Mutating a nanobody against a Verrucomicrobiota anti-sigma factor

The target is an anti-sigma factor from Verrucomicrobiota: MASSDQHTVKPWLDAKLDFAPVVVDLASDGFPLVGGRLDYLDNRPVAALVYQRRKHFINVFAWPAESGTTGTTKTMTRQGYHLLHWVNSDINYWAVSDISDNELQTFKRSFEQQIPPH

The starting nanobody, numbered sequentially along its chain, is: QVQLVESGGGLVQAGGSLRLSCAASGSVSKIESVGWYRQAPGKERELVAAINKILDLTYYADSVKGRFTISRDNAKNTVYLQMNSLKPEDTAVYYCAASLVTSPAQYWGQGTQVTVSS

Co-folded model of the target and the binder:
């Protein structure tokens, strides 16, 4: 589903997944939402959100983590792309983009501010 | 831009095997994931198997688990679908599709016919 409207993308994903993904437009922080889709990773359906940063895109994948899983944000670079992996509120997140590590960390902070507290 | 060309389809007896190939050209370094979809006459297109080469994760539909294997050859920029123990129900046009890190667009091949006779 291609939509910048979080109130359209979130209900659509909620209907297709066994968990409620965080879906927020971050245009005010410089990362407008482009759309969301159902994707399939690690033998399960996942939420895939697409954000934009100028002429670049950020792909965010989300799916449930094992209960009680914790850990620090992990960064890596693969094939010229920067990756962030983290767990928040029992959800695995992966962000994949060719924007700088510094900007990707800025994206993560803006995104995480929208995750409801426990 | 990415172009995808499927090959390896054909007619095979039930219980037989085929290997499909999805050869990619163009901006191949930007490909994040490749999925194999199939569409039988009068049915909706369905995802059969997928590989995300950045996250190094795979997916298989329940109907093909244990029978189909997705793999890739990075040197040839080709993704394969090995289809074993084929059933008449596997008869369909098979399409490969690629998603890029740097674009919200998905790119599709023209499809290859697989026909499984009793």
């Amino acid at each position: 589903m291609a939509s910048s409207d979080q109130h359209t993308v979130k209900p659509w994903l909620d209907a297709k997944l066994d968990f409620a993904p965080v879906v927020v437009d971050l245009a005010s922080d410089g990362f407008p939402l482009v759309g969301g889709r159902l994707d399939y990773l690690d033998n399960r359906p996942v939420a895939a959100l697409v954000y934009q940063r100028r002429k670049h895109f950020i792909n965010v994948f989300a799916w449930p983590a094992e209960s009680g899983t914790t850990g620090t944000t992990k960064t890596m670079t693969r094939q010229g792309y920067h990756l962030l992996h983290w767990v928040n509120s029992d959800i695995n997140y992966w962000a994949v983009s060719d924007i700088s590590d510094n900007e990707l960390q800025t994206f993560k902070r803006s995104f995480e501010q929208q995750i409801p507290p426990h | 831009q990415v172009q995808l060309v499927e090959s390896g389809g054909g007619l095979v007896q039930a219980g037989g095997s085929l290997r499909l190939s999805c050869a990619a050209s163009g901006s191949v370094s930007k490909i994040e994931s490749v999925g194999w979809y199939r569409q039988a006459p009068g049915k909706e297109r369905e995802l059969v198997a997928a590989i995300n080469k950045i996250l190094d994760l795979t997916y298989y539909a329940d109907s093909v688990k244990g029978r189909f294997t997705i793999s890739r050859d990075n040197a040839k920029n080709t993704v394969y679908l090995q289809m074993n123990s084929l059933k008449p129900e596997d008869t369909a046009v098979y399409y490969c599709a690629a998603s890029l890190v740097t674009s919200p667009a998905q790119y599709w091949g023209q499809g290859t016919q697989v026909t499984v006779s009793s």

All structures and effects on binding here are computed, not measured, and reflect how a structure prediction model judges the interface.

The first round makes K30R in CDR1, and predicted binding is essentially unchanged. The lysine only grazes target Y81, and so does the arginine. Exchanging one long, positive side chain for another at the rim seems to offer the target nothing new, and the starting nanobody remains the template.

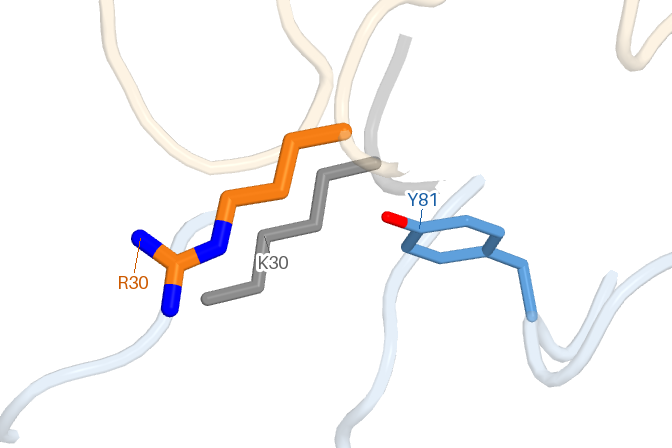
K30R is shown beside target Y81, with the old side chain gray, the new one orange and the target blue. Only one of the repeated predictions is pictured each time, with dashes for its possible hydrogen bonds; the discussion ignores those that don't recur across predictions.

L55I, in CDR2, is predicted to improve binding. The leucine lies against target L41, F61 and W94. Isoleucine keeps F61 and W94, trades L41 for V96, and adds a backbone hydrogen bond to target R78. The two side chains are equal in size and similarly hydrophobic, so the gain probably comes from shape, with a branch nearer the backbone suiting this nonpolar patch. I55 enters the template.

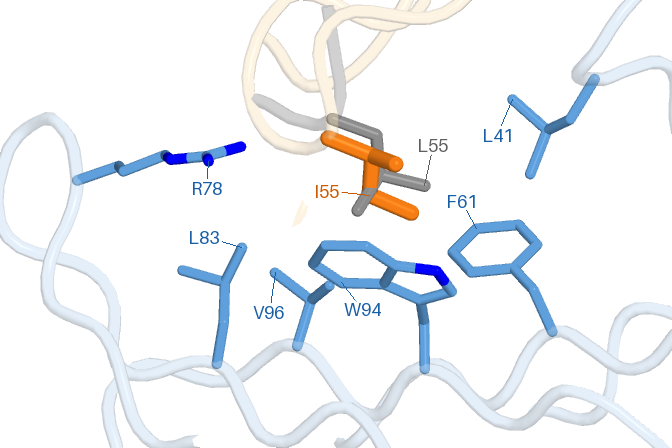
L55I is shown among target L41, F61, R78, L83, W94 and V96.

With E32L in CDR1, the nanobody outperforms the template in silico. Glutamate hydrogen-bonds to target N59 and rests on F61, whereas leucine touches both without the bond. Removing a charge from beside an aromatic ring may well repay that loss. Elsewhere, binder K53, I55 and S99 pick up target Q79, L41 and R37, respectively, while binder L57, V101 and P104 let go of W63, V96 and F57. The mutation is carried forward.

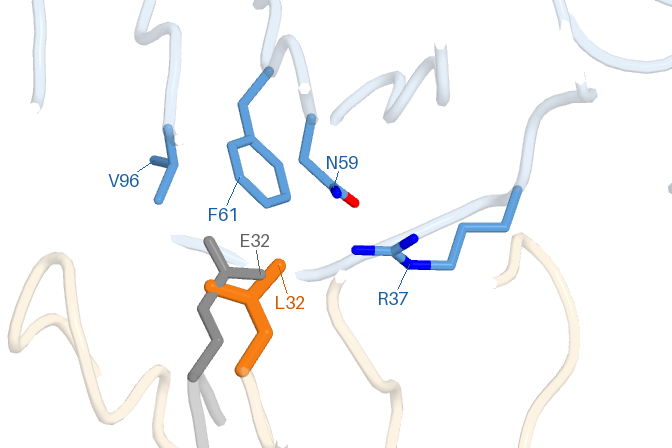
E32L is shown with target R37, N59, F61 and V96.

N52L, in CDR2, makes the design far less likely to bind, by the model. Asparagine sits against target L41, which might seem a natural partner for leucine, but the mutant cannot be placed on the target with any confidence. There are therefore no new contacts to interpret. Perhaps the small polar amide supports the shape of the loop. The template keeps N52.

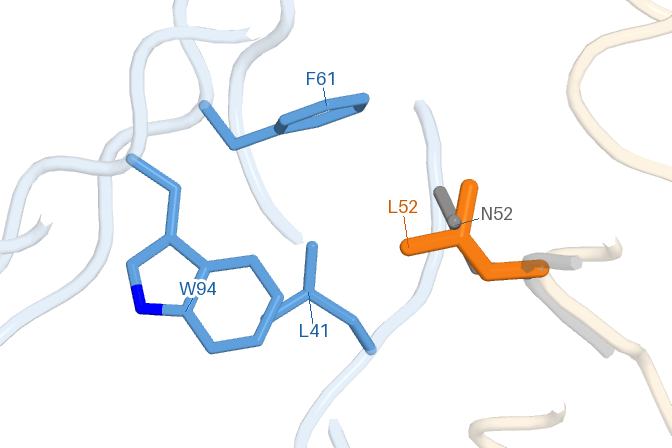
N52L is shown near target L41, F61 and W94.

Pairing L57P in CDR2 with V101S in CDR3 is expected to hurt badly. Binder L57 leans on target L41 and D42, while proline merely brushes D42. Serine preserves the valine's backbone hydrogen bond to target N59 but loses its contact with Y81. Binder L32 also comes off target F61, and binder S29 and K53 lose backbone hydrogen bonds. Both mutations remove nonpolar contact, and proline may strain the loop, so either could be responsible. Neither is kept.

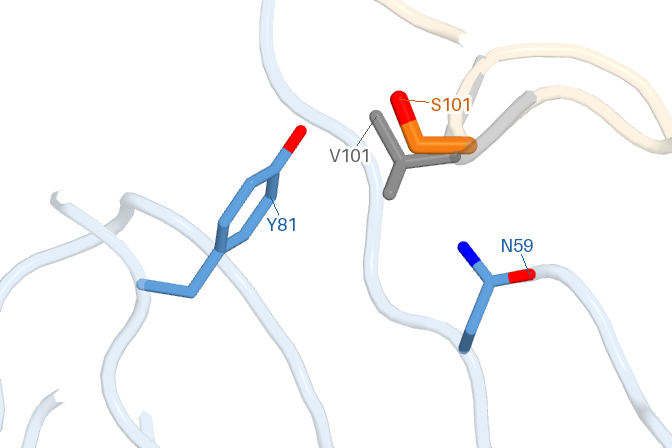
V101S is shown with target N59 and Y81.

V101M alone, in CDR3, performs about as well as the template in silico. Methionine retains the backbone bond to target N59 and the contact with Y81, and its longer side chain spreads over F57, I58, N59 and V96. The cost of ordering a flexible chain may cancel the benefit of that wider footprint. V101 stays.

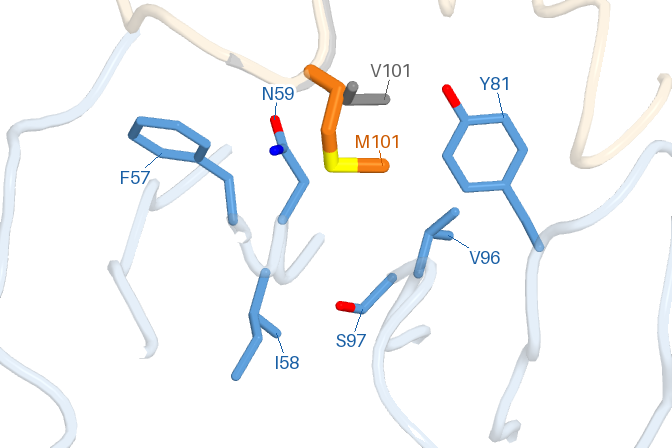
V101M is shown among target F57, I58, N59, Y81, V96 and S97.

The next round combines L32M in CDR1 with I54Y in CDR2, and is predicted to improve binding greatly. Methionine keeps target N59 and F61 and extends to V96. Tyrosine retains the isoleucine's backbone bond to target R78 and its contacts with Y81 and L83, but exchanges Q79 for V96. Binder L57 regains target W63, although binder S29, K53 and I55 lose backbone hydrogen bonds. With both new side chains converging on target V96, a better-filled hydrophobic center is a plausible explanation, though this round cannot divide the credit. Both join the template.

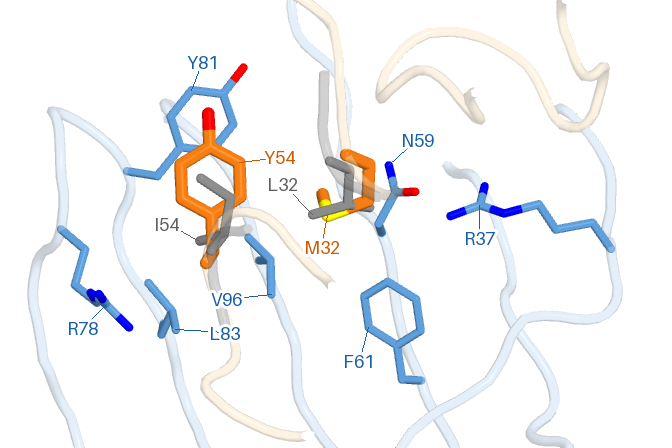
I54Y and L32M are shown with target N59, F61, R78, Y81, L83 and V96.

Y54W in CDR2 together with S99E in CDR3 underperforms in silico. Tryptophan has the same target partners as tyrosine, namely R78, Y81, L83 and V96, so its bulk reaches nothing new. Glutamate touches target R37, as serine does, but also brings a negative charge close to target D39. Repulsion there, or crowding by the larger ring, could account for the decline. The pair is dropped.

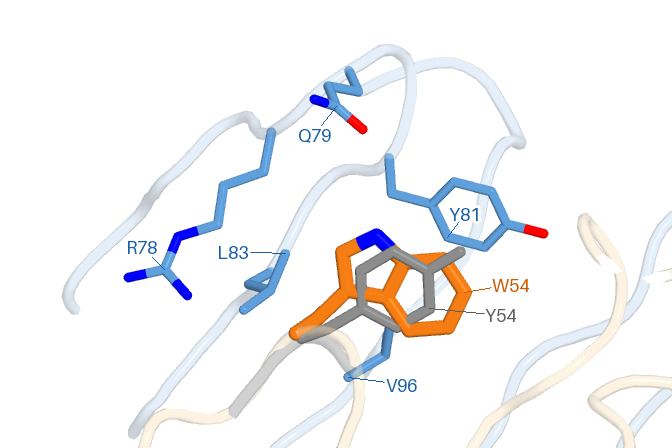
Y54W is shown against target R78, Q79, Y81, L83 and V96.

Y59F, in CDR2, is expected neither to help nor to hurt. Phenylalanine lies along target Y40, N43 and R44 just as tyrosine does, suggesting that the hydroxyl contributes little. The template retains Y59.

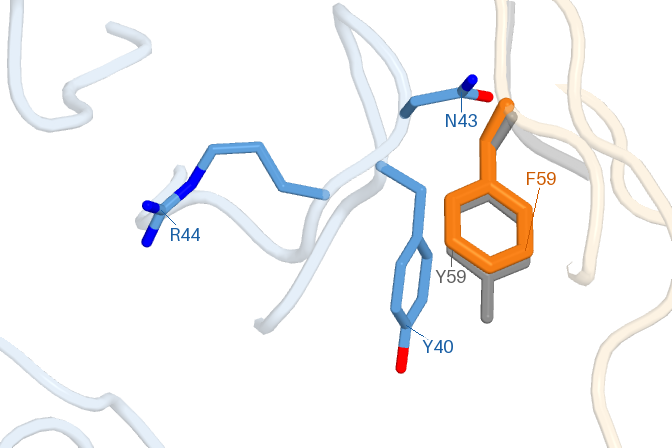
Y59F is shown beside target Y40, N43 and R44.

Making I55F in CDR2 and T102R in CDR3 is predicted to impair binding severely. Phenylalanine keeps the isoleucine's target partners, L41, F61, W94 and V96, and adds L83. Arginine meets target F57 as threonine does, and binder K53 recovers its backbone bond to target Q79. These contacts do not explain the drop. The ring might overfill the patch, or the new charge might be poorly accommodated. Both mutations are discarded.

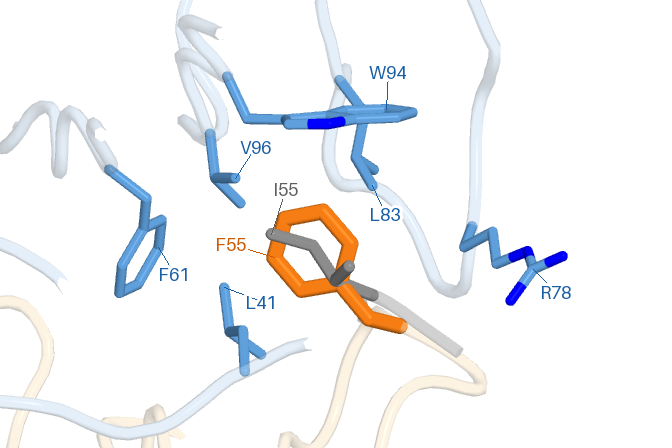
I55F is shown among target L41, F61, R78, L83, W94 and V96.

A design carrying I55L in CDR2 and P104L in CDR3 is much less likely to bind, by the model. Going back to leucine at 55 gives up target V96. At 104, proline covers target M1, A2, G35 and G36, and leucine leaves M1 while adding V34 and V50. Meanwhile binder M32 loses target V96, binder Y54 loses target L83, and binder S33 no longer hydrogen-bonds to target D39. Undoing the earlier gain at 55 probably contributes, and losing the rigid proline may too. The template is unchanged.

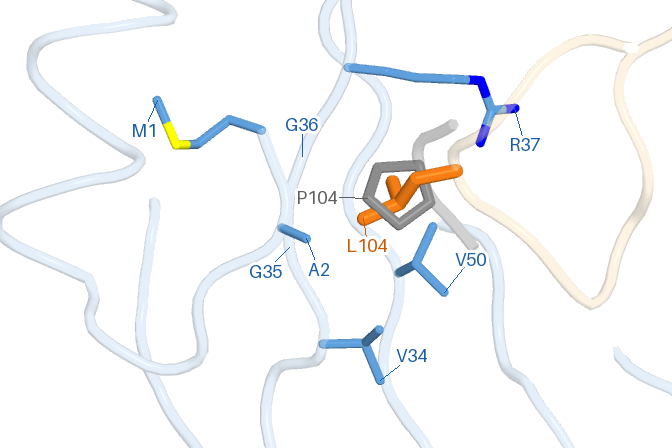
P104L is shown with target M1, A2, V34, G35, G36 and V50.

S33T, in CDR1, leaves predicted binding about where it is. Threonine preserves the serine's hydrogen bond to target D39 and also nestles against that residue. Either hydroxyl appears to serve, with little gained from the extra methyl, so S33 stays.

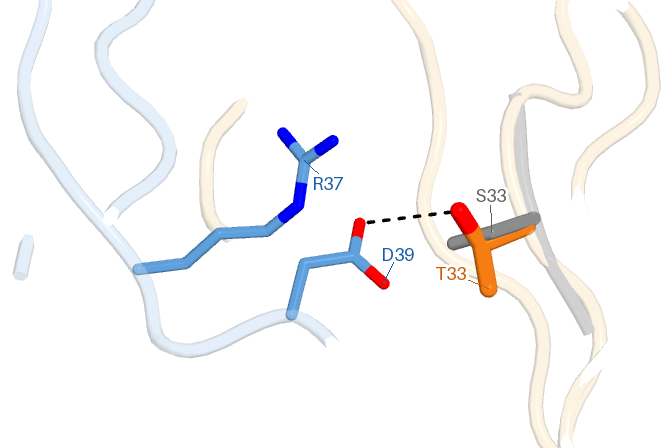
S33T is shown next to target R37 and D39.

Y54H and L57W, both in CDR2, underperform by a wide margin in silico. Histidine holds the backbone bond to target R78 and the contact with Y81, but lacks the tyrosine's reach to L83 and V96. Tryptophan keeps target L41 and loses D42 and W63. Binder I55 also parts from target V96, and the main-chain hydrogen bond between binder T58 and target D42 disappears. A smaller, more polar ring at one site and a bulky one at the other may unseat the loop together. Neither is adopted.

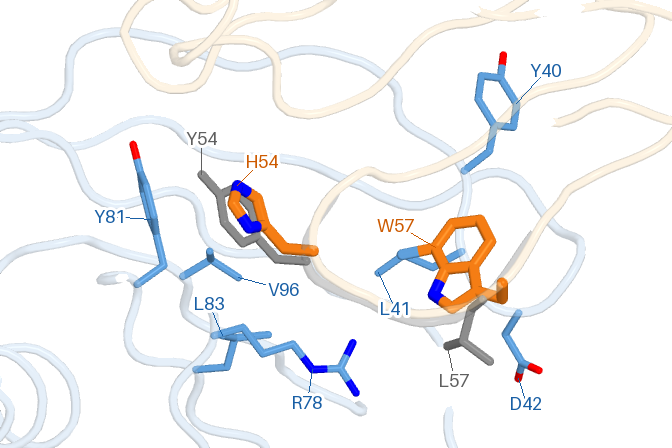
Y54H and L57W are shown with target Y40, L41, D42, R78, Y81, L83 and V96.

On its own, L57N in CDR2 is expected to hurt. Asparagine still touches target L41 and D42, and even hydrogen-bonds to the D42 backbone, but the leucine's contact with target W63 is gone, as is the main-chain bond from binder T58 to target D42. The new polar link seems a poor exchange for these. Proline and tryptophan also fit less fully here in their paired rounds, which is consistent with a preference for leucine. L57 remains.

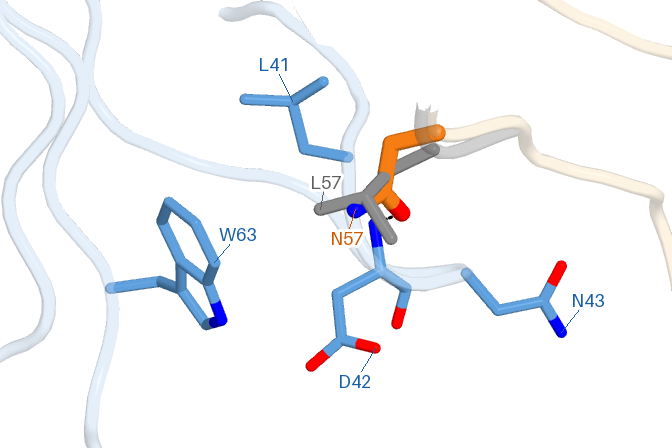
L57N is shown with target L41, D42, N43 and W63.

With Y59S in CDR2, the nanobody is about as likely to bind as before, by the model. Serine keeps target Y40 and N43 and loses R44, but forms hydrogen bonds to the target backbone at L41, D42 and N43. Binder Y37 and K65 now reach target Y40 and N43, respectively, and binder S99 hydrogen-bonds to target R37. These additions apparently make up for the missing ring. The template keeps its tyrosine.

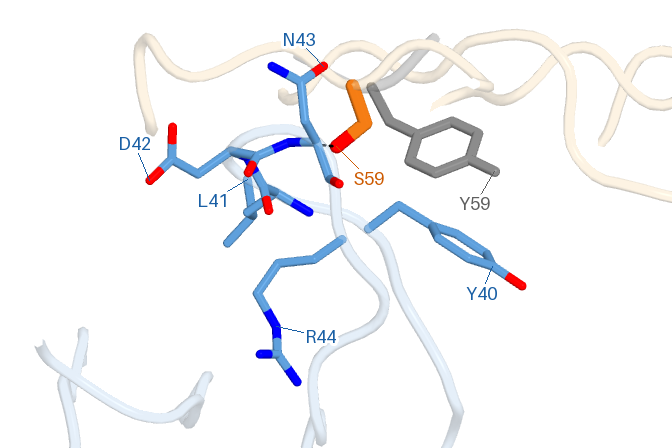
Y59S is shown alongside target Y40, L41, D42, N43 and R44.

Y54I in CDR2 combined with P104L in CDR3 is predicted to impair binding. Isoleucine keeps the tyrosine's partners, and L104 again trades target M1 for V34 and V50. Binder S29 and I55 regain backbone bonds, but I55 loses target L41. As in the earlier round with P104L, binder M32 loses target V96 and binder S33 loses its bond to target D39. That repetition hints that replacing the proline disturbs CDR1, though P104L has not been isolated. The pair is set aside.

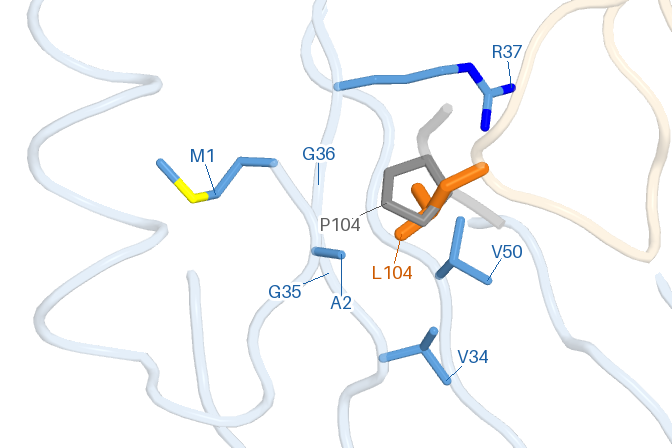
P104L is shown near target M1, A2, V34, G35, G36, R37 and V50.

M32L in CDR1 with S99Y in CDR3 roughly matches the template in silico. Leucine keeps target N59 and F61 but falls short of V96, tyrosine rests on target R37 as serine does, and binder P104 gains target V50. This suggests that Y54 supplies much of the large gain seen with L32M and I54Y, although Y99 could be masking a loss at 32. Neither mutation is carried forward.

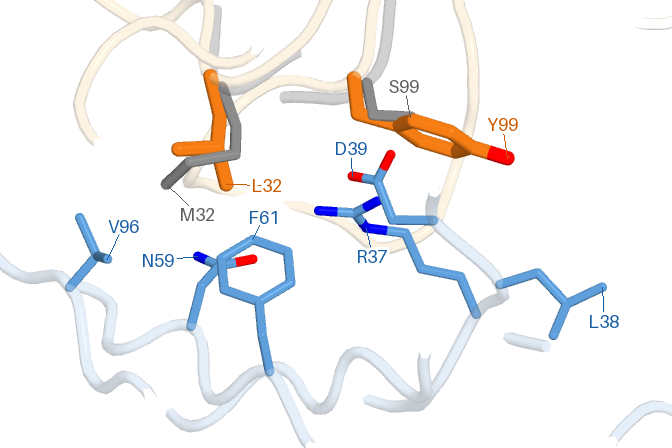
M32L and S99Y are shown with target R37, L38, D39, N59, F61 and V96.

The best design overall differs from the start by E32M, I54Y and L55I. It has a confidently predicted interface and is far more likely to bind than the starting nanobody, by the model. Its sequence is: QVQLVESGGGLVQAGGSLRLSCAASGSVSKIMSVGWYRQAPGKERELVAAINKYIDLTYYADSVKGRFTISRDNAKNTVYLQMNSLKPEDTAVYYCAASLVTSPAQYWGQGTQVTVSS

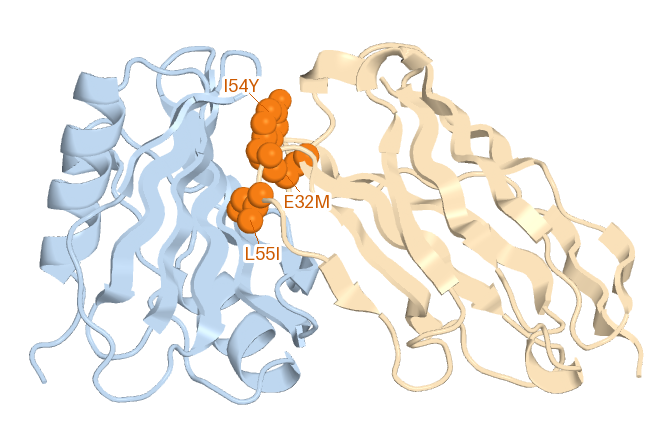
The whole final complex is shown with the target pale blue, the binder pale orange and the side chains that differ from the start as orange spheres.

What the predictions favor is closely fitted nonpolar cover over the target's strand residues L41, F61, Y81, L83, W94 and V96. The binder supplies it mainly from CDR2, with tyrosine at 54, isoleucine at 55 and leucine at 57, helped by methionine or leucine in place of glutamate at 32. Around this center, the favored design has backbone hydrogen bonds from binder Y54 to target R78, T58 to target D42 and N43, Y60 to target N43, and V101 to target N59. It also has a small hydroxyl side chain at 33 facing target D39, and a salt bridge from binder D56 to target R78, which no round tests.

Binder position 59 accepts either a ring or serine, 30 accepts arginine and 101 accepts methionine, all without predicted gain. The predictions argue against leucine at 52 and asparagine at 57. Less certainly, since the evidence comes from paired mutations, they discourage replacing Y54 or P104, an aromatic ring at 55, proline or tryptophan at 57, serine at 101, arginine at 102, and an acid near target D39. Touching more of this target does not by itself improve a prediction; the fit of the hydrophobic center and the backbone pairing beside it appear to matter more.